Engineer: A histidine sits on a strand of 8-oxo-dGTP diphosphatase, our target, where a 77-residue minibinder is modelled to dock.

The target sequence is: MTHPVQLSAVLLVDRDGALLLQLRDEHAPNYPNIWGLPGGHVEPGETPEQAAPRELLEETALRPDEPLRLFETQHLPEHNLVKHYFYGPTSAVQDDVVVGEGAAIVFVAAGEVFDGRTFTPGTRQTLERFLASPQYAALAARS

The starting binder is: RDYDLKYLQAEIARLAKSDGDDKLIGIITISAEYDNYTAEEAKELFRKYNSDFFDTGDFDVEAEKDGDTISFYIERV

This is the structural model for those sequences.
């Protein structure tokens, strides 16, 4: 049995309750032209908690307003993956986003998240759980 | 098969370190093609394999099954 690949991803919620989504470009080594969340591999010597804000900064130039909190750890054995989904608020707006990786990185209103989008494995399910969660409701109520 | 249930102790420890006073502290989900457990059986095994955590009385777990995915909702009592 090989150890599964460890990924960290970020559910970043803006002041309007929109979620930051990332469209992978056509040359991505995995899942080209598929939507996901900012995130990536947990590196050697790094924890999932450290990887989440690092990947967010690298891919989007954004920093979370508060330390990110773990929402879900998702085991996908058929993909040899474990995905750690962290969440937190941002005061950032669309103009603050600098695309470091991917074809597009956009804040999407909660009601539009699933409109016409295909997601990386497991991501749709986590988005559904998060949008229904008290954690999301608390962040969305801040505005 | 209980493969994923036995490997979750580090993940539970990470969730237990989260601050705040929300009832739901986090979720562990497992997508497995050949899961032979009902949600109730999975919940009981999860509690059993992680009894050091749950025997404190500060936390509980609910389990939900949707297709081949089991979701464990870790909650503050």
């Amino acid at each position: 049995m090989t150890h599964p690949v460890q990924l960290s991803a970020v559910l970043l919620v803006d002041r309007d309750g929109a979620l930051l989504l990332q469209l992978r470009d056509e040359h991505a080594p995995n899942y080209p032209n598929i939507w996901g969340l900012p995130g990536g591999h947990v590196e050697p010597g790094e924890t999932p908690e450290q990887a989440a804000p690092r990947e967010l900064l690298e891919e989007t130039a954004l920093r979370p307003d508060e330390p990110l909190r773990l929402f879900e750890t998702q085991h996908l054995p058929e993909h040899n993956l474990v995905k750690h989904y962290f969440y937190g608020p941002t005061s950032a707006v669309q103009d603050d986003v600098v695309v470091g990786e991917g074809a597009a990185i956009v804040f999407v209103a909660a009601g539009e998240v699933f409109d016409g989008r295909t997601f990386t494995p497991g991501t749709r399910q986590t988005l559904e759980r998060f949008l229904a969660s008290p954690q999301y409701a608390a962040l969305a109520a801040r505005s | 098969r209980d493969y994923d249930l036995k490997y979750l102790q580090a993940e539970i420890a990470r969730l237990a370190k989260s601050d705040g006073d929300d009832k739901l502290i986090g979720i562990i989900t497992i997508s497995a093609e050949y899961d032979n457990y009902t949600a109730e059986e999975a919940k009981e095994l999860f509690r059993k394999y992680n009894s050091d955590f749950f025997d404190t009385g500060d936390f509980d777990v609910e389990a939900e099954k949707d297709g081949d995915t089991i979701s464990f909702y870790i909650e503050r009592v």

How do they meet?

Analyst: The binder's first strand pairs with the target's backbone at F71, T73 and that histidine, H75, while its first helix lies against target E49, L70, T73 and H75. All structures and outcomes here are inferred from computed models of the interface, not measured.

Engineer: Take the start as the working design. What does I28→N/I30→L do, in the binder's first strand?

Analyst: It is strongly disfavored by the calculation. Binder I28 only grazes target T73 and H75, and I30 rests on H75, but the mutant cannot be placed reliably. A polar side chain at 28 might unsettle the strand, though this pair cannot separate the two edits.

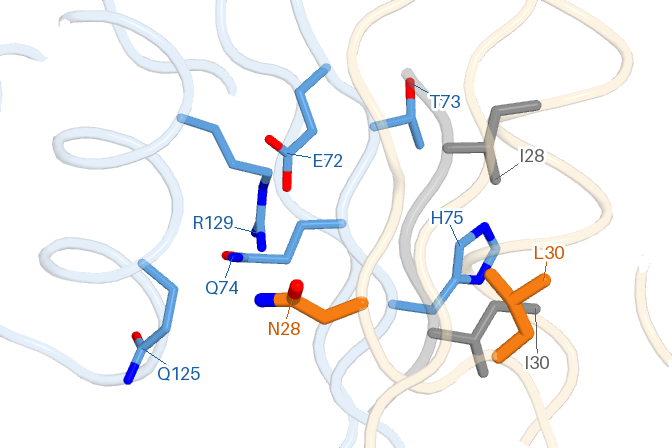
I28→N/I30→L laid onto the earlier pose, with old side chains gray, new ones orange and target residues, including T73 and H75, blue. Here and below, any dashes link polar atoms that lie close in one sampled model; some don't hold up in repeat predictions, and the text doesn't count them.

Engineer: And L24→G/I28→Q, in that strand and the loop before it?

Analyst: Binding is predicted to weaken sharply, again with no dependable docking. Binder L24 ordinarily lies against target P134 and makes a backbone hydrogen bond to Q135. Glycine loosens a loop and glutamine makes position 28 polar, so either could be responsible.

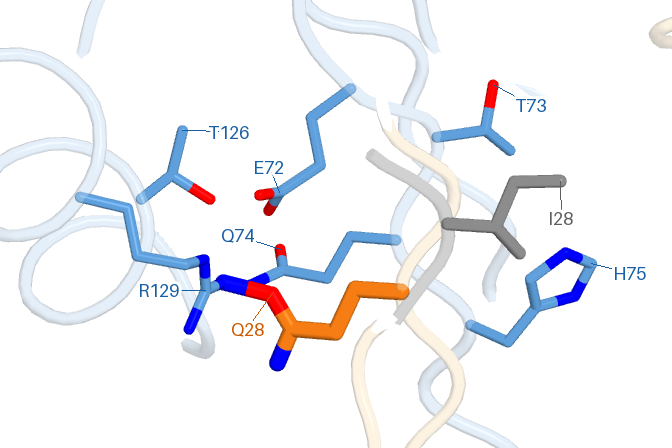
I28→Q with target T73, H75 and R129.

Engineer: What about S31→Y, farther along the strand?

Analyst: The calculation is indifferent, so serine stays. Tyrosine keeps the backbone bond to target H75 and adds packing against Q74 and L76, while binder S71 gains a hydrogen bond to target R129. Binder Y3 and I30 leave target M1 and H75, respectively, which may offset those gains.

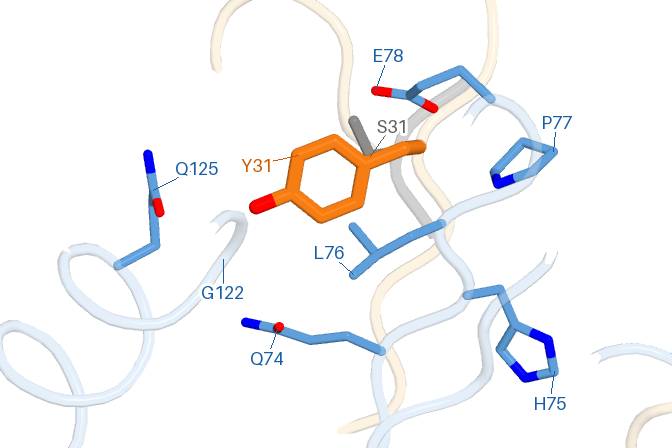
S31→Y with target Q74, H75 and L76.

Engineer: How does E11→D/Y34→D fare, in the first helix and a loop?

Analyst: It is predicted to be helpful and becomes the working design. The shorter acid at 11 still touches target T73 and hydrogen-bonds to H75, but no longer packs against that histidine. Position 34 has no lasting target contact either way, and binder E33 moves near the like-charged target E78. These contacts do not explain the gain, and neither edit can take sole credit.

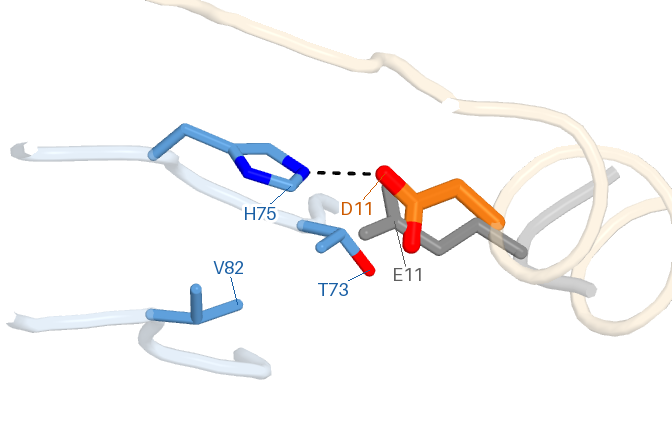
E11→D with target T73, H75 and V82.

Engineer: Then D19→S/T29→S, in the first helix and first strand?

Analyst: The calculation favors this mutant, and both edits carry forward. Position 19 gives up its salt bridge to target R69, but binder D22 takes it over, and binder S18 settles against target L70, hydrogen-bonding to its backbone. S29 loses threonine's packing on target E72 while keeping the hydrogen bond to it and the backbone pairing with T73 and H75. The benefit could come from either edit.

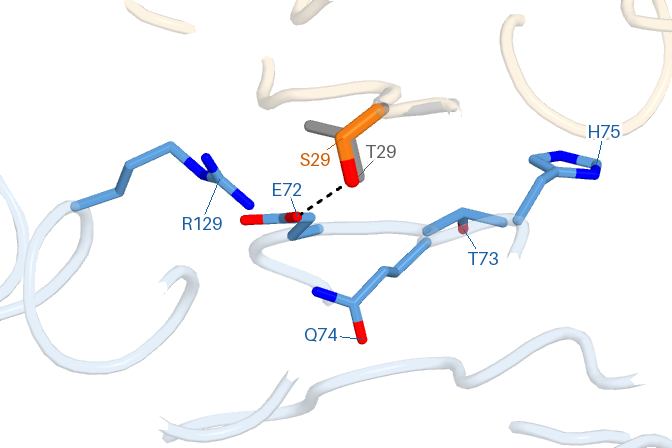
T29→S with target E72, T73 and H75.

Engineer: What happens with S29→I?

Analyst: It is predicted to be very harmful. The backbone pairing survives, and isoleucine lies against target E72, Q74 and R129, but it cannot hydrogen-bond to E72. Binder S71 also loses its bond to target R129, and binder I30 its contact with target H75. This polar patch probably suits a small hydroxyl better than a bulky hydrocarbon.

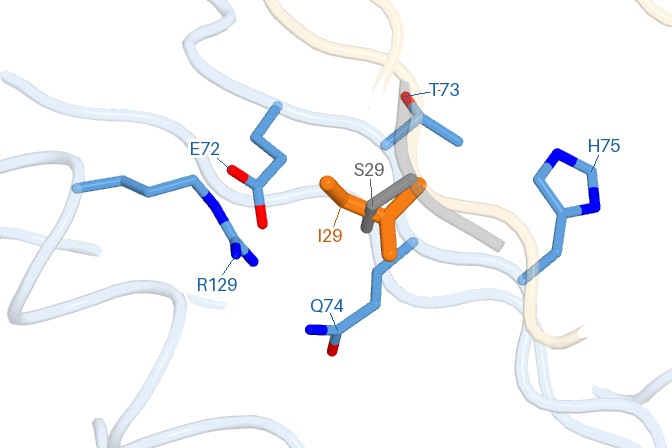
S29→I with target E72, Q74 and R129.

Engineer: And D35→L, in the loop after the strand?

Analyst: This edit is predicted to strengthen binding and joins the working design. Neither side chain holds a target contact, so the effect looks indirect. Binder Y3 now meets target P77, and binder E33 gains packing and a backbone hydrogen bond with target E78. Meanwhile binder S31 loses a bond to E78, and the D22 salt bridge opens. Removing a charge from this acidic loop may let it settle differently.

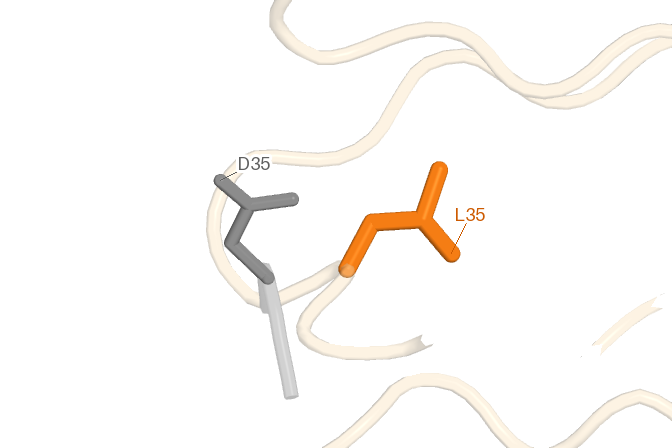
D35→L, with no target residue near enough to draw.

Engineer: What of D4→N, in the binder's opening loop?

Analyst: It is predicted to be harmless, but brings no gain and is left out. Neither residue engages the target steadily, so this charge seems to matter little.

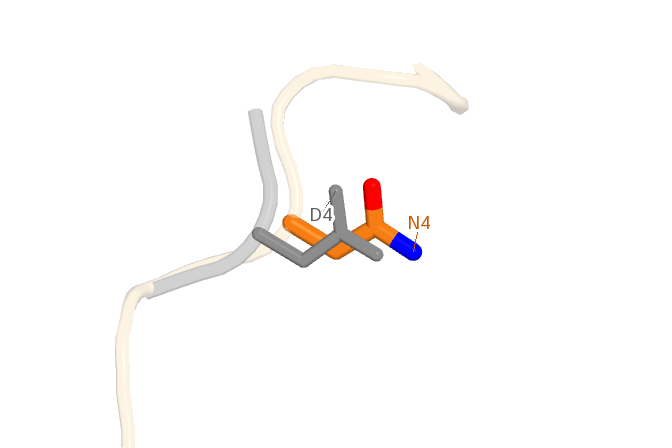
D4→N, with no target residue within drawing range.

Engineer: Back in the strand, how about I30→K?

Analyst: The calculation strongly disfavors it. In the working design, I30 lies against target H75 and P77, whereas lysine keeps only H75. Binder E33 loses its packing and backbone bond with target E78, although the D22 and S31 interactions return. A charged group is plausibly a poor substitute for hydrocarbon beside those two rings.

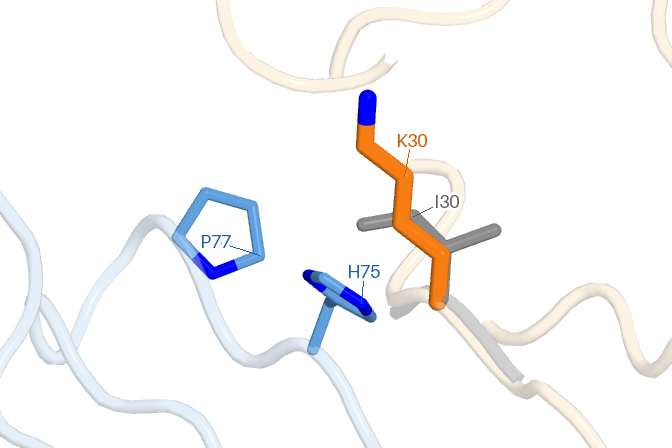
I30→K with target H75 and P77.

Engineer: What does I27→D/S71→K do, in the first and third strands?

Analyst: It is predicted to weaken binding greatly, leaving no trustworthy pose. Binder I27 normally pairs with the backbone of target F71 and T73 and nestles against F71, E72 and R129, while binder S71 hydrogen-bonds to R129. Aspartate might repel E72 and lysine might repel R129, but their shares are unknown.

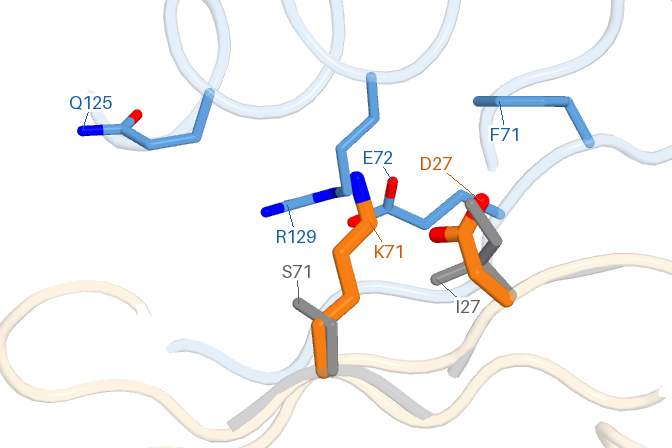
I27→D/S71→K laid onto the earlier pose, with target F71, E72 and R129.

Engineer: And the neighbors together, S29→I/I30→L?

Analyst: That mutant is heavily disfavored. Isoleucine again trades the hydrogen bond to target E72 for packing, and binder S71 again lets go of target R129. Leucine touches target P77 but not H75. S29→I was very harmful alone, so it could account for this result.

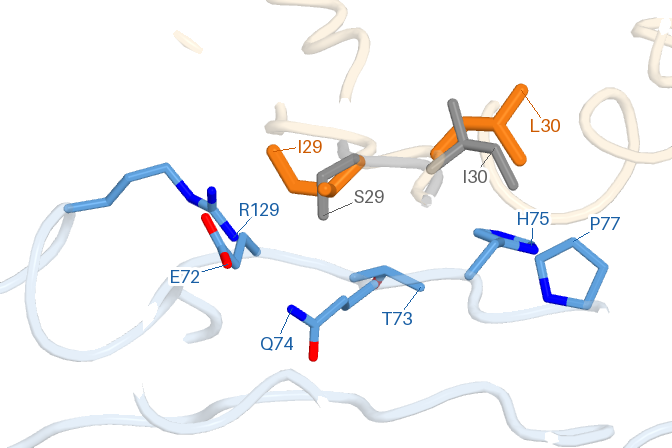
S29→I/I30→L with target E72, H75, P77 and R129.

Engineer: What about I30→L by itself?

Analyst: Alone it is predicted to be harmless, and the working design keeps isoleucine. Leucine retains target P77 and loses H75, so a similar aliphatic side chain seems sufficient. That points to S29→I in the previous mutant and, less directly, to I28→N in the first.

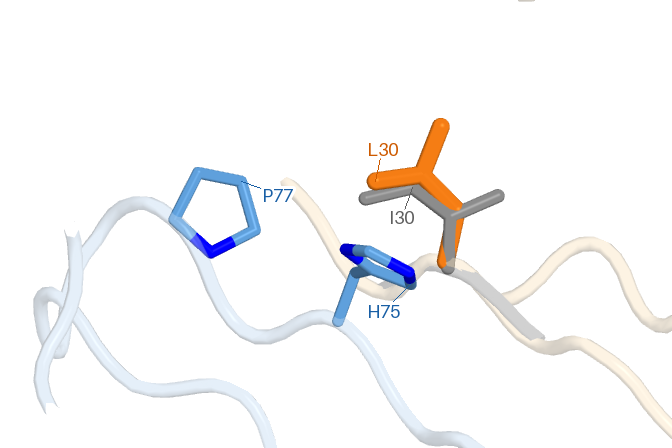
I30→L with target H75 and P77.

Engineer: How does Y3→A/Y7→F fare, in the opening loop?

Analyst: The pair is predicted to be harmful. Alanine gives up the contact between binder Y3 and target P77. At position 7, tyrosine brushes target M1 and H75, and phenylalanine only H75. Losing the ring at 3 is a plausible cause, but no mutant isolates it.

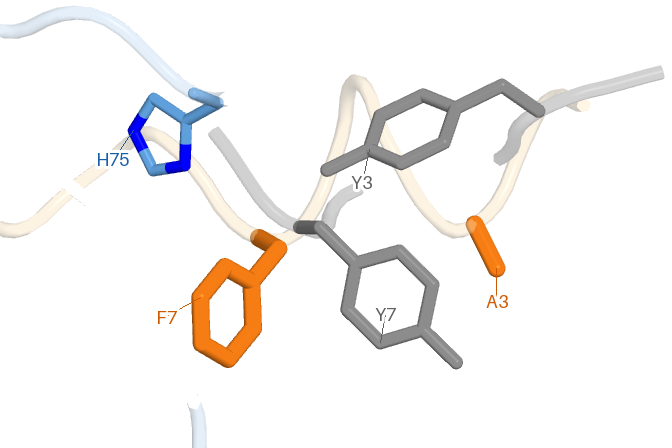
Y3→A/Y7→F with target H75, the old binder laid onto the new pose.

Engineer: And I25→F, at the start of the first strand?

Analyst: It is disfavored by the calculation. Isoleucine skims target L70, whereas phenylalanine skims Q135, and binder L24 loses its backbone bond to Q135. Binder D11, R14 and D22 gain contacts with target H75, H84 and R69, respectively, without rescuing it. The ring may be too bulky here.

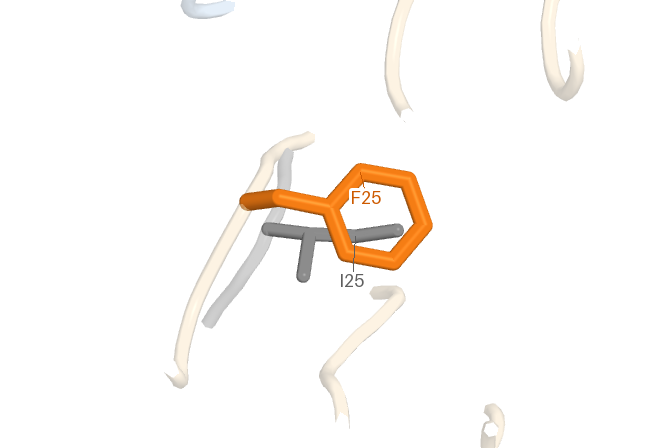
I25→F, with no target residue close enough to show.

Engineer: What about I30→T/Y73→Q, in the first and third strands?

Analyst: Much weaker binding is predicted. Threonine hardly reaches target H75 and P77, and glutamine loses binder Y73's faint contact with target R129. Binder Y3 also leaves target P77, and binder E33 loses its backbone bond to target E78. This fits a need for nonpolar bulk at 30, though Y73→Q may contribute.

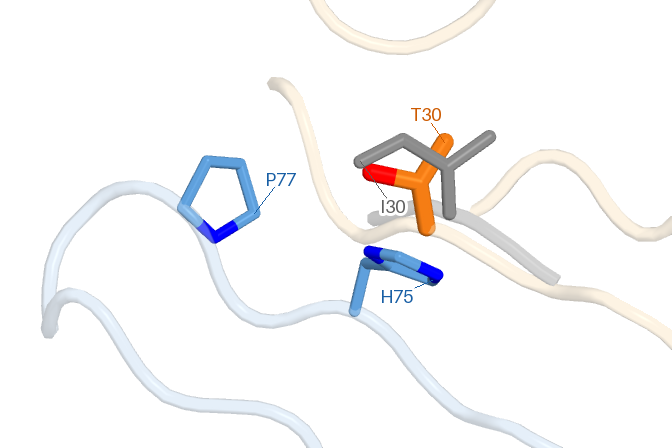
I30→T with target H75 and P77.

Engineer: And I25→V?

Analyst: Valine is favored by the calculation and enters the working design. Like isoleucine, it only skims target L70. Binder D22 regains its salt bridge to target R69, but that also happens in disfavored mutants, so the contacts leave the gain unexplained. Taken with phenylalanine, it suggests that a smaller side chain fits better.

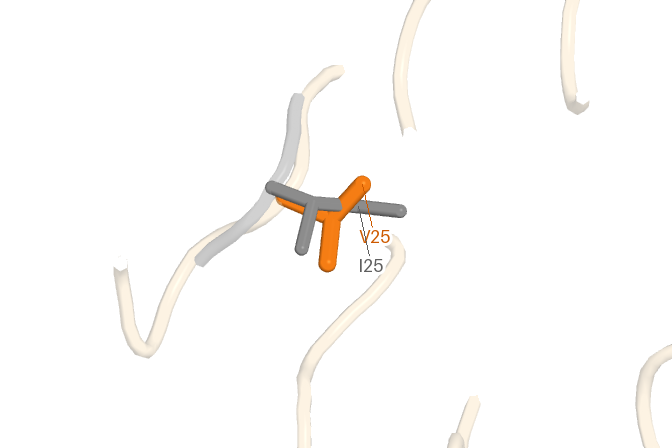
I25→V, with no target residue near enough to appear.

Engineer: What does I30→H do?

Analyst: It is predicted to weaken binding. Histidine touches target H75 and P77, where isoleucine now touches only H75. However, binder Y3 loses its contact with P77 and a hydrogen bond to H75, and binder E33 loses its backbone bond to target E78, despite gains at binder R14 and S31. The polar ring may disturb the neighboring loops.

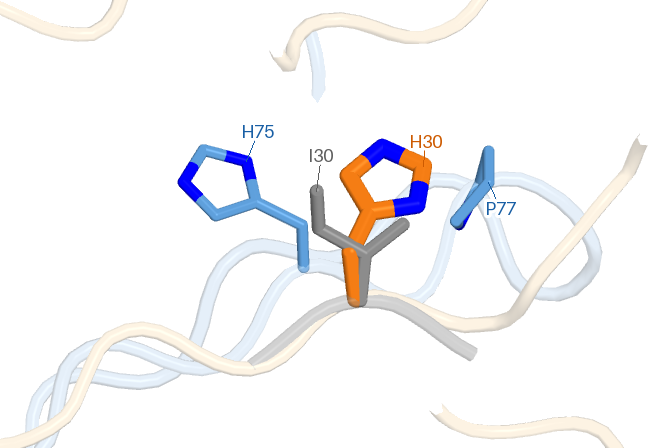
I30→H with target H75 and P77.

Engineer: How about I27→T/S29→I, both in the first strand?

Analyst: The calculation disfavors it. Both positions keep their backbone pairing, but threonine loses target F71 and R129 as packing partners, and isoleucine again lacks the hydrogen bond to target E72. The bonds from binder L24 and S71 to target Q135 and R129 also go. With S29→I present, the cost of threonine itself is unclear.

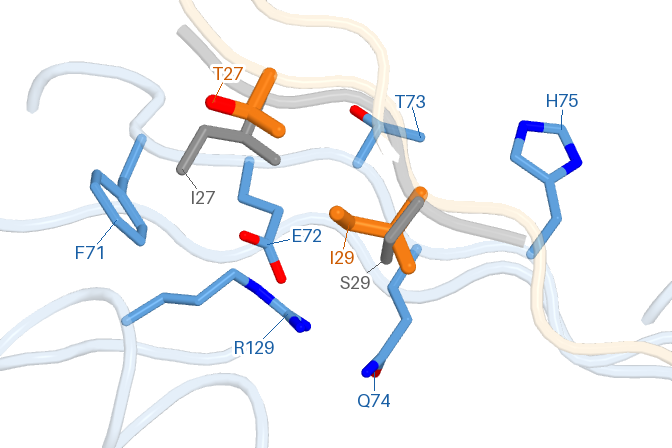
I27→T/S29→I with target F71, E72, Q74 and R129.

Engineer: And L24→A/E33→A, in the loops flanking that strand?

Analyst: Together they are predicted to be harmless, and the working design stands. A24 only brushes target P134 and Q135, losing the backbone bond to Q135. A33 keeps its backbone bond to target E78 while shedding both the packing and the like-charge pairing, and binder R14 picks up target P48. Either both side chains are dispensable or their effects cancel.

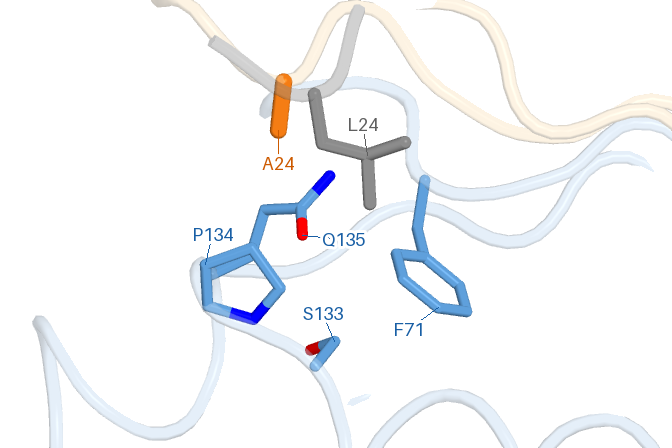
L24→A with target P134 and Q135.

Engineer: Which design comes out best overall?

Analyst: The one carrying E11→D/D19→S/I25→V/T29→S/Y34→D/D35→L, which is strongly favored over the start and has a confidently predicted interface.

Its sequence is: RDYDLKYLQADIARLAKSSGDDKLVGIISISAEDLNYTAEEAKELFRKYNSDFFDTGDFDVEAEKDGDTISFYIERV

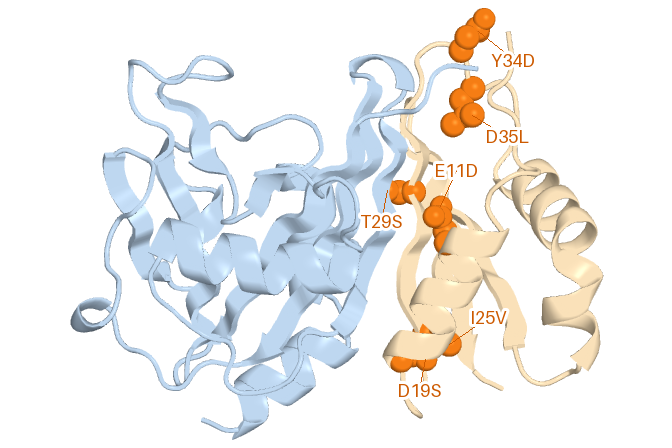
The final complex, with the target pale blue, the binder pale orange and side chains that differ from the start as orange spheres.

Engineer: So what does this target want from a binder?

Analyst: The predictions favor a strand whose positions 27, 29 and 31 pair with the backbone of target F71, T73 and H75. Along it, they favor a small hydroxyl at 29 for target E72, isoleucine or leucine at 30 beside target H75 and P77, and compact valine at 25, while 31 accepts serine or tyrosine. The isoleucines at 27 and 28 and the tyrosine at 3 look worth keeping, although that evidence comes from paired edits.

Around the strand, the favored design offers D11 to target H75, R14 to target E49, L15 and S18 to target L70, and S71 to target R129, with leucine preferred over aspartate at loop position 35. The calculation argues against isoleucine at 29, charged or polar side chains at 30, a large ring at 25 and, more tentatively, polar replacements at 27 and 28.